Our target is an acyl-CoA thioester hydrolase, with this sequence: MSRLIEPPPGRQVFTLQFTPSASDIDANGHVNNVVYVRWIQDMATSHWASRQPAEDQARWAWIVLRHEIDYRRALMPGETATGRTWVAETAEGPRFDRFVRIDGPDGAMCAQARTEWCMIDAASGRPKRVTPDIVERFT

We start from this 88-residue minibinder: GKTYIIYPVQDGDKATAKARDDDGNITDLVTVDLPKDGKMAVMFEPLKDGKIKLYIVKIYKEDGKPVIKTFLFNLDTKDLKEVPILDN

In silico complex, binder last:
């Protein structure tokens, strides 16, 4: 049983809203689970871009190593979800965990995720340590 | 102390940053215009003195390419100032 996740006190939180399009709805009449993966990744890339200098965005890339996603409340056509994302307090070498909550209009969790991101040098493709000054941009 | 949830609400080409307190009271902090098909994100950062830094993030496309612009919102003066992503 996964516990509901919440940002720790004092953590920087980035928030977006998502309204599903008709193509996001599966045959069962709910938002397709793969759409949540897209939203999770959109939140991460947008948060990163909002806090990184332009030259860092060209120099470093982030790749996903693992998503862990819980699904509970179905999001229905016509509903708007609120996504919140925050990062772990520290990174571990090139790895940096990100958390996402996606909640329906009633506040109930539709999806939540822990994503293991890996920072790499864009030119070489090699892993690069996430230094404390980088972590501080997002905490 | 009070707890706030700060979130965007979008209506067409306008978006409003809203705050909800523990009692369910809702305050509109700022309303901005968005480019065509743009979205607004809200980002906030608690400070040690109990204050917050509040950012408004506009997300849109220019010539098919993604653009993100970040603005610092001054909670006292109600001014928005675009902030460059700082060079390190």
């Amino acid at each position: 049983m996964s516990r509901l996740i919440e940002p720790p006190p004092g953590r920087q939180v980035f928030t977006l809203q998502f309204t599903p399009s008709a193509s996001d709805i599966d045959a069962n009449g709910h938002v397709n689970n793969v759409v949540y993966v897209r939203w999770i990744q959109d939140m991460a890339t947008s948060h990163w871009a909002s806090r990184q200098p332009a030259e860092d965005q060209a120099r470093w890339a982030w790749i996903v190593l693992r998503h862990e996603i819980d699904y509970r409340r179905a999001l229905m056509p016509g509903e708007t979800a609120t996504g919140r994302t925050w990062v772990a307090e520290t990174a571990e070498g090139p790895r940096f965990d990100r958390f996402v909550r996606i909640d329906g209009p009633d506040g109930a969790m539709c999806a939540q995720a822990r994503t293991e991101w890996c920072m790499i040098d864009a030119a070489s493709g090699r892993p690069k340590r996430v230094t404390p000054d980088i972590v501080e941009r997002f905490t | 102390g009070k707890t706030y949830i700060i979130y965007p609400v979008q209506d067409g080409d306008k978006a409003t940053a809203k705050a909800r307190d523990d009692d369910g009271n809702i305050t509109d902090l700022v309303t901005v215009d968005l480019p065509k098909d743009g979205k607004m994100a809200v980002m906030f950062e608690p400070l040690k003195d109990g204050k917050i830094k509040l950012y408004i993030v506009k997300i849109y496309k220019e010539d098919g390419k993604p653009v993100i612009k970040t603005f610092l919102f001054n909670l006292d003066t109600k001014d928005l100032k675009e902030v460059p992503i700082l060079d390190n």

The site combines an exposed target strand, Val13 to Gln17, with a neighboring helix carrying Ser46, Ala49, Ser50 and Arg51. The binder's fourth strand pairs with the target strand through the backbones of Val42 and Phe44, while its Ile68 and Ile85 rest against the helix. Every structure and binding effect here is computed rather than measured. We compare each candidate with the best design so far, which we call the reference.

In the presence of p.Ile68Met, predicted binding to the target appears greatly diminished. Ile68, on the binder's sixth strand, lies against target Ser46, Ala49 and Ser50. With methionine, the binder cannot be placed reliably, so we have no new contacts to inspect. Perhaps a compact, branched side chain suits this helix surface better than a long, flexible one.

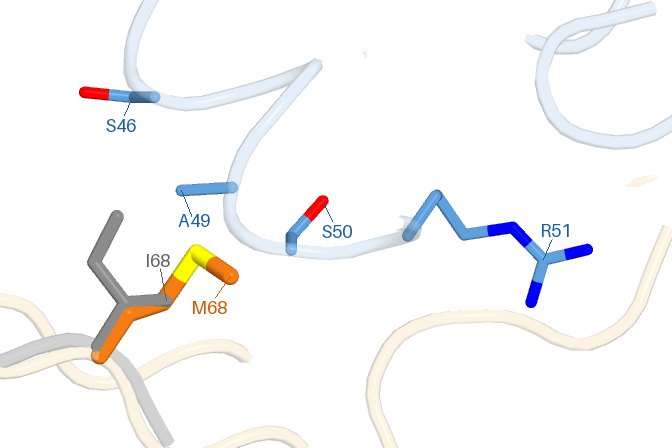
Here p.Ile68Met is laid onto the reference pose, with the old side chain gray, the new one orange, and target Ser46, Ala49, Ser50 and Arg51 blue. Throughout, dashed lines are the polar contacts of just the one model drawn; a bond that most other predictions lack is treated as absent in the text.

Introducing p.Met43Leu into the binder raises its predicted affinity. On the pairing strand, both side chains nestle against target Gln12, Phe14 and Arg51. Elsewhere, binder Pro46 picks up target Arg11, and binder Thr70 loses its hydrogen bond to the backbone of target Ser50. Leucine may fill the same space with less flexibility to give up on binding. This candidate becomes the reference.

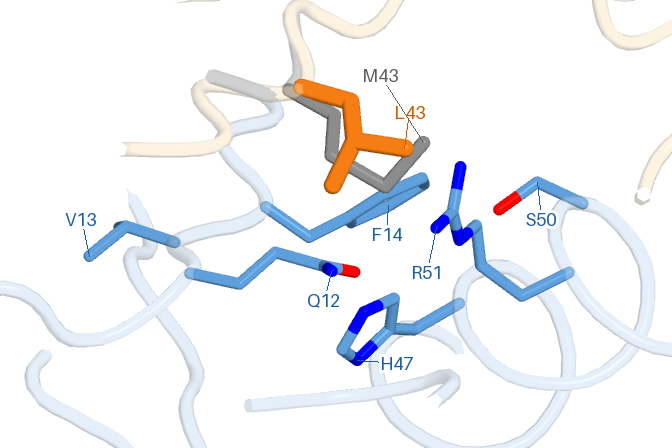
We see p.Met43Leu among target Gln12, Phe14, His47 and Arg51.

What p.Phe44Tyr does, basically, is reduce modelled binding sharply. Binder Phe44 shares a backbone hydrogen bond with target Val13, whereas the tyrosine candidate has no trustworthy bound arrangement. The added hydroxyl may be hard to accommodate, though a backbone contact alone cannot tell us why.

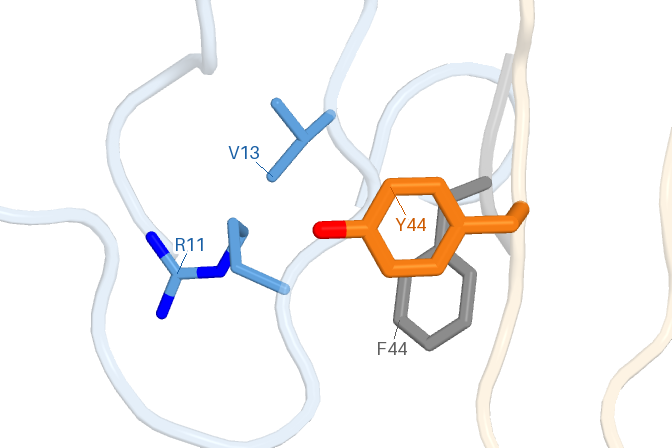
The p.Phe44Tyr candidate is overlaid on the reference pose beside target Arg11 and Val13.

With p.Ile85Tyr present, computed binding appears much weaker. Ile85 sits in the binder's tail loop and covers target Ser50 through Pro53, where the helix ends. With tyrosine, the binder's placement becomes uncertain, possibly because a broad, rigid ring cannot follow that contour.

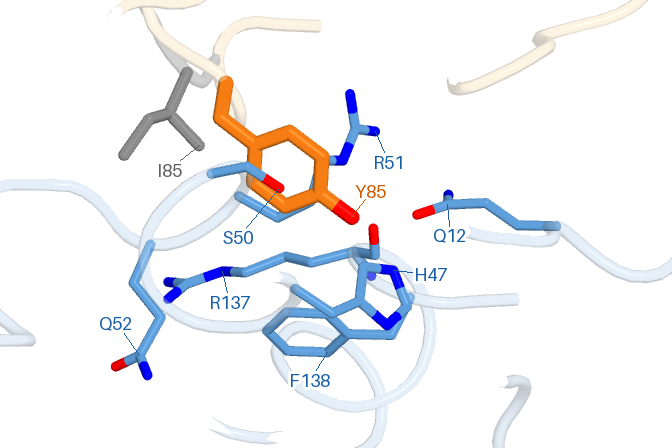
On the reference pose, p.Ile85Tyr appears with target Ser50, Arg51, Gln52 and Arg137.

Introducing p.Val42Leu lowers the binder's expected affinity. This pairing-strand position keeps its backbone hydrogen bond with target Thr15, but binder Ile59 comes away from target Leu16, and binder Ile85 from target Pro53. Valine branches close to the backbone, which favors strands, so it may hold this edge in better shape.

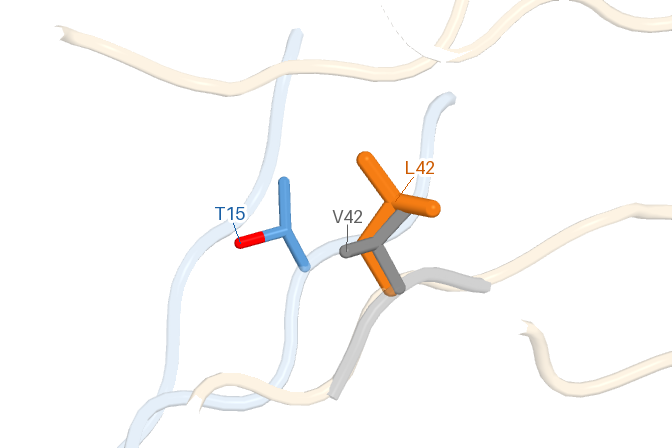
This view shows p.Val42Leu opposite target Thr15.

What p.Leu43Trp does is cut predicted binding severely. Tryptophan meets the same target residues as leucine: Gln12, Phe14 and Arg51. Its binder neighbors, however, lose their hold: Phe44 its backbone bond to target Val13, Glu45 its salt bridge to Arg51, and Pro46 its contact with Arg11. The bulky ring probably pries this end of the strand away.

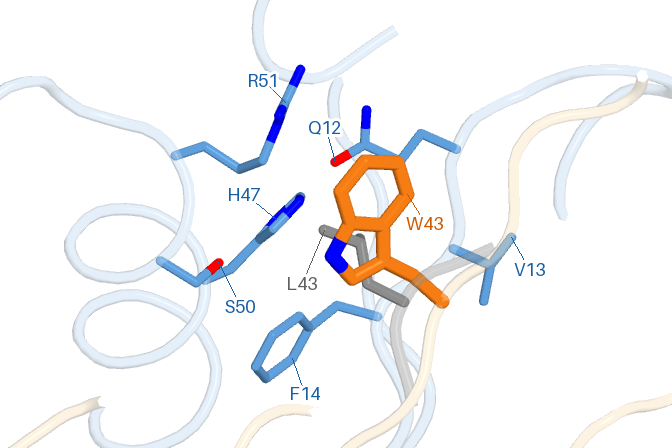
Target Gln12, Val13, Phe14 and Arg51 are drawn around p.Leu43Trp.

In the presence of p.Ile85Arg, modelled binding appears strongly diminished. Isoleucine's contact with the end of the target helix gives way to a complex too uncertain to interpret. A positive charge near target Arg51 could hurt, but tyrosine also fares badly, so the simpler inference is a preference for a compact, nonpolar side chain.

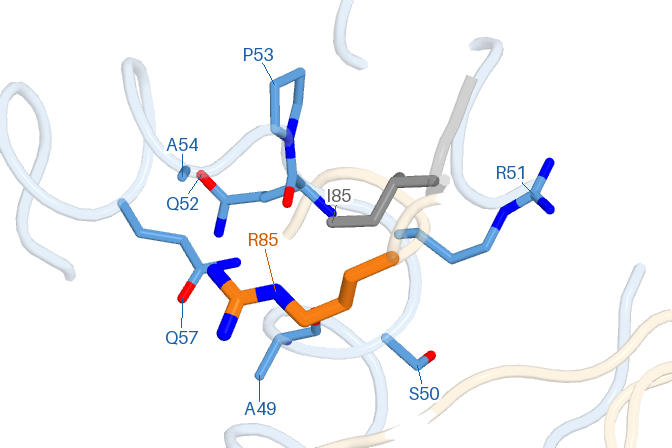
Here p.Ile85Arg is superimposed on the reference pose near target Ser50, Arg51, Gln52 and Pro53.

Introducing p.Phe44Thr raises the computed affinity. Threonine keeps the backbone pairing with target Val13 and adds a side-chain hydrogen bond to that residue's backbone. Binder Gln10 also gains a backbone hydrogen bond to target Gln17, although binder Val57, Ile59 and Ile68 lose touch with target Phe14, Leu16 and Ser46, respectively. A small, strand-favoring residue with a hydroxyl near the backbone seems worth that trade. We carry it forward alongside Leu43.

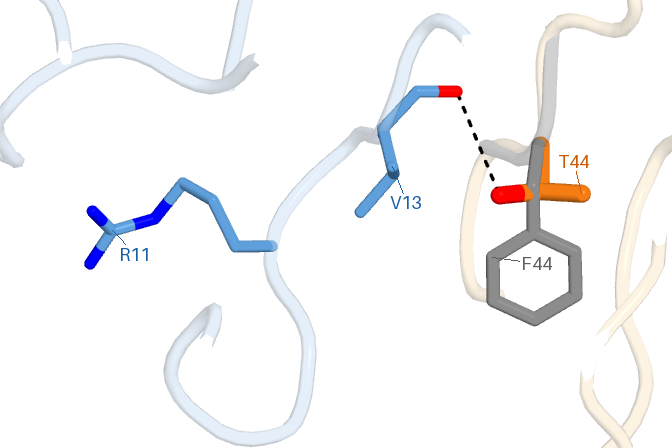
We see p.Phe44Thr next to target Arg11 and Val13.

What p.Ala41Ser does, basically, is reduce expected binding by a wide margin. Either residue sits on the pairing strand against target Phe14 and Leu16. Target Gln17 gains a contact with binder Pro8 and loses its bond to binder Gln10. The likely cost is burying a hydroxyl on a greasy patch without a partner to replace water.

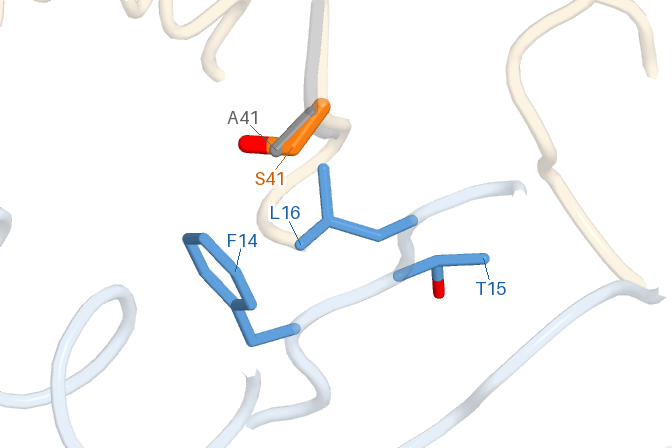
The close-up shows p.Ala41Ser with target Phe14, Thr15 and Leu16.

In the presence of p.Ile6Val, predicted binding appears essentially unaffected. On the binder's first strand, isoleucine and valine alike only graze target Thr15. Binder Glu45 gains contact with target Gln12 and binder Val57 with target Phe14, while binder Thr44 loses its side-chain hydrogen bond. These shifts may offset one another, and we keep Ile6.

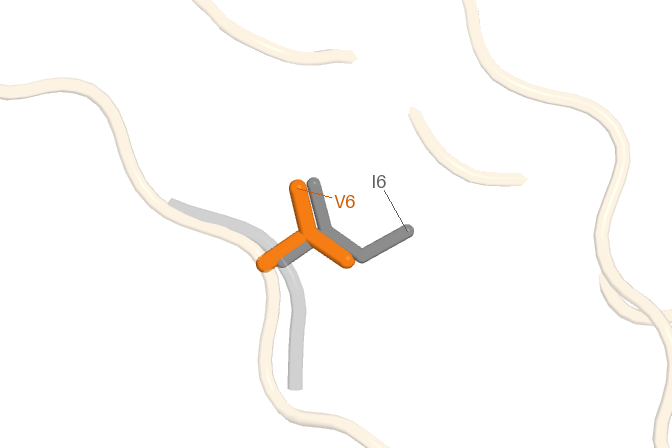
Here is p.Ile6Val, with no target residue near enough to draw.

Introducing p.Ile68Trp into the binder lowers its modelled affinity. The ring touches target Ala49 and Ser50, as isoleucine does, but binder Lys39 loses its hydrogen bond to the backbone of target Gln17. The extra bulk finds no new partner and may tilt the binder, consistent with a preference for a compact residue here.

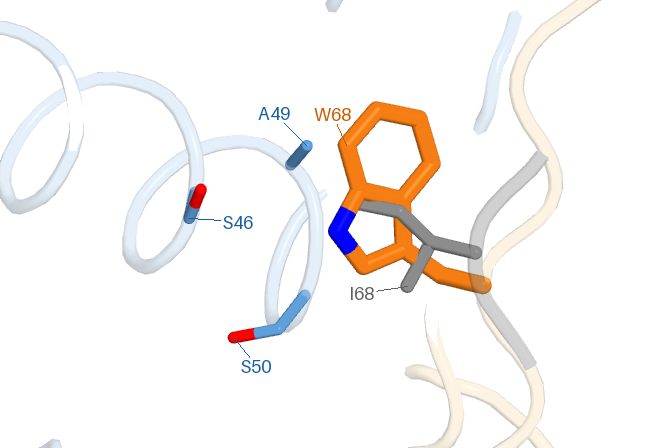
Target Ser46, Ala49 and Ser50 appear beside p.Ile68Trp.

What p.Leu86Ser does is leave computed binding about where it is. In the binder's tail, leucine leans on target Arg51 and Arg137, while serine merely brushes Pro53. Binder Glu45 loses its salt bridge, but packing increases around target Phe14 and Leu16, which may compensate. The reference keeps Leu86.

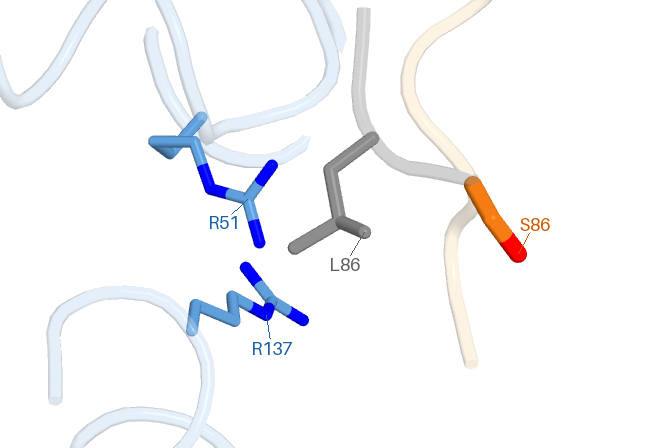
This view places p.Leu86Ser beside target Arg51 and Arg137.

With p.Pro8Leu present, predicted binding appears diminished. Proline, on the binder's first strand, rests on target Thr15 and Leu16. Leucine keeps those contacts and adds packing and a backbone hydrogen bond to target Gln17, while binder Glu45 engages target Gln12. Yet binder Lys39 again loses its bond to the Gln17 backbone. That bond, or proline's rigidity, may matter more than the added contacts.

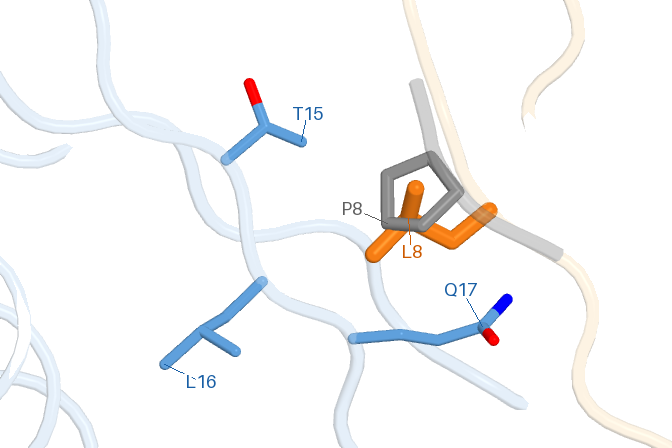
We see p.Pro8Leu along target Thr15, Leu16 and Gln17.

Introducing p.Glu45Lys raises the binder's expected affinity. Glutamate, near the end of the pairing strand, forms a salt bridge with target Arg51. Lysine instead hydrogen-bonds to the backbones of target Gly10 and Thr139 and lies against Gln12 and Thr139. Binder Pro46 leaves target Arg11, while Arg51 now bonds to the binder's tail, at Asn88 and the Asp87 backbone. Lysine's long reach plausibly brings its amine to exposed carbonyls while freeing Arg51 for the tail. This is our new reference.

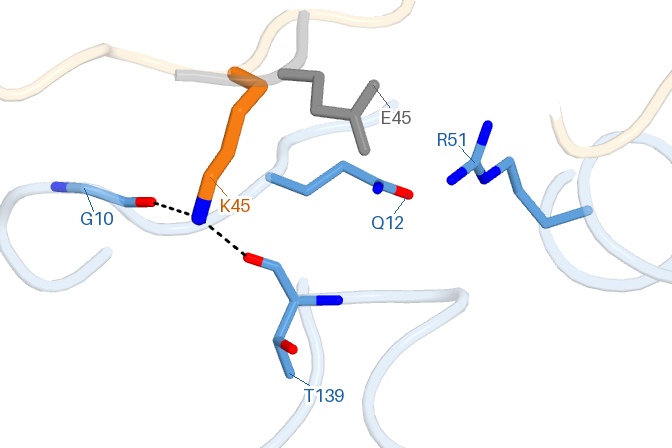
The mutation p.Glu45Lys is shown with target Gly10, Gln12, Arg51 and Thr139.

What p.Pro46Asp does, basically, is leave modelled binding much the same. At the tip of the pairing strand, proline contacts target Gly10, which aspartate hardly reaches. Binder Thr44 loses its side-chain hydrogen bond, and binder Lys45 trades its bond to Gly10 for packing and leaves target Gln12, while still holding Thr139. This end seems to tolerate some rearrangement, and Pro46 stays.

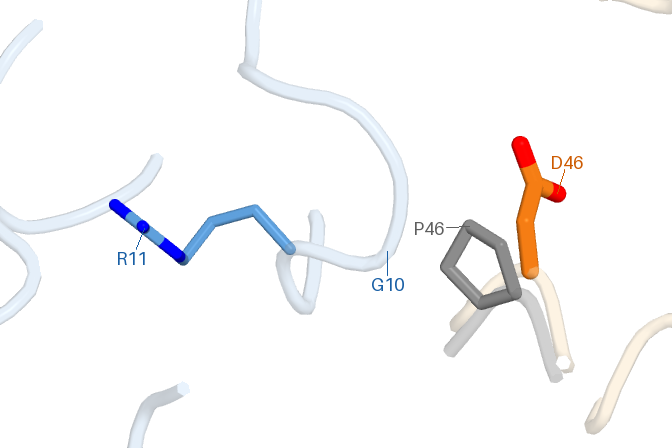
Here p.Pro46Asp appears with target Gly10 and Arg11.

In the presence of p.Lys45Tyr, computed binding appears weaker. Tyrosine still lies against target Gln12 but gives up the bond to Gly10 and all contact with Thr139. Since the previous candidate tolerates losing the Gly10 bond, we can infer that reaching Thr139 may be the more valuable part of lysine's role.

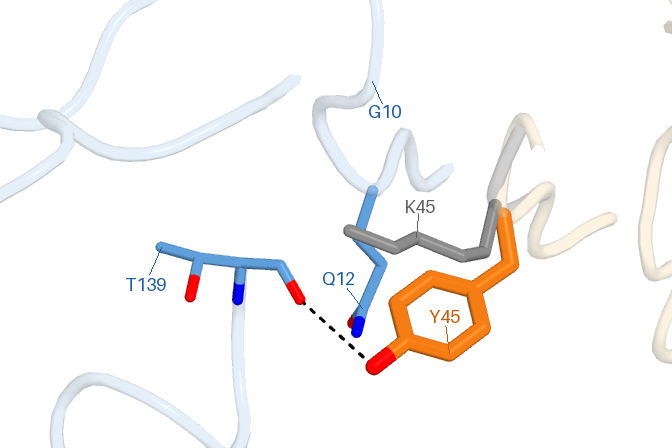
Target Gly10, Gln12 and Thr139 are drawn with p.Lys45Tyr.

Introducing p.Gln10Arg keeps the predicted affinity roughly level. This first-strand position bonds to target Gln17 through its backbone, and arginine does so just as glutamine does. That probably explains why the side chain matters little, and we retain Gln10.

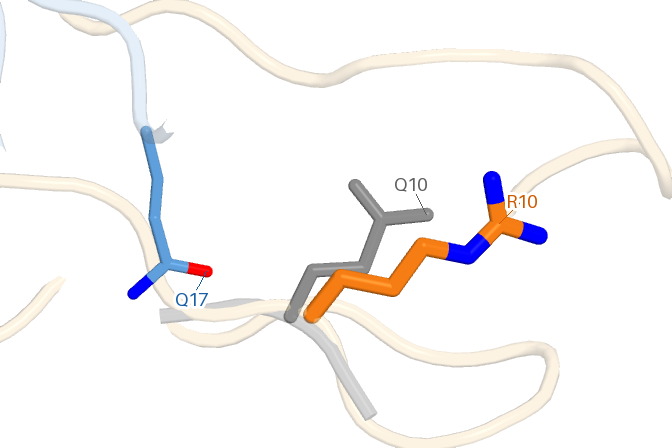
The close-up shows p.Gln10Arg beside target Gln17.

What p.Tyr7Ser does is leave expected binding largely unchanged. Both residues, on the binder's first strand, only skim target Thr15 and Thr82. The ring apparently adds little to the interface, and the reference stands.

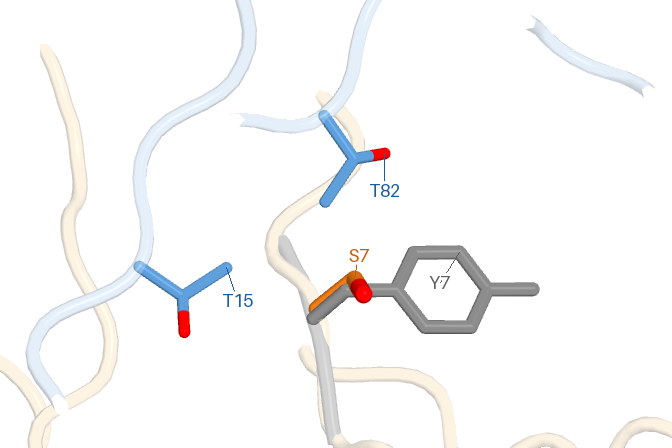
We see p.Tyr7Ser with target Thr15 and Thr82.

In the presence of p.Arg20Met, modelled binding appears about the same. Neither residue makes lasting contact with the target from the binder's second strand. Binder Asn88 loses its hydrogen bond to target Arg51, suggesting that this bond is dispensable. We do not carry the mutation forward.

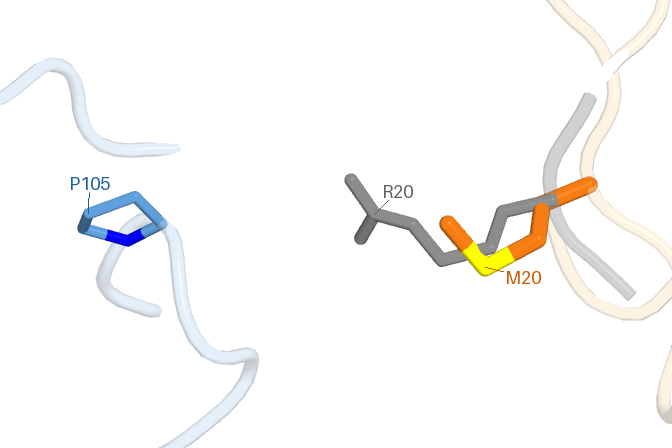
This view shows p.Arg20Met and target Pro105.

The best design overall is therefore p.Met43Leu+p.Phe44Thr+p.Glu45Lys. It is predicted to bind far better than the start, and its interface is modelled with confidence. Here is its sequence: GKTYIIYPVQDGDKATAKARDDDGNITDLVTVDLPKDGKMAVLTKPLKDGKIKLYIVKIYKEDGKPVIKTFLFNLDTKDLKEVPILDN

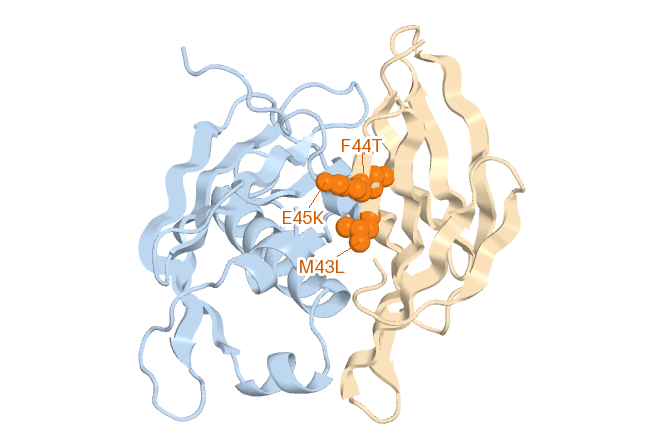
The whole complex shows the target in pale blue and the binder in pale orange, with the side chains of p.Met43Leu+p.Phe44Thr+p.Glu45Lys as orange spheres.

So what does this target want from a binder? The predictions favor a closely fitted strand, binder positions 41 to 45, paired with the backbone of target Val13 and Thr15. They favor small, nonpolar alanine at 41 against target Phe14 and Leu16, strand-friendly valine at 42, and a medium-sized aliphatic residue, leucine, at 43. Further along, they favor side chains that can hydrogen-bond to the target backbone: threonine at 44 for Val13, and lysine at 45 for Gly10 and Thr139.

Around that strand, the predictions favor isoleucine at binder positions 68 and 85 against the target helix, proline at 8, and a fit that preserves the bond from binder Lys39 to target Gln17. Binder positions 6, 7, 10, 20, 46 and 86 each tolerate the substitution tried. The changes to avoid are a hydroxyl at 41, tryptophan at 43, tyrosine at 44 or 45, and longer or bulkier side chains at 8, 42, 68 and 85. On this surface, predicted binding benefits from compact packing and well-placed hydrogen bonds more than from added bulk.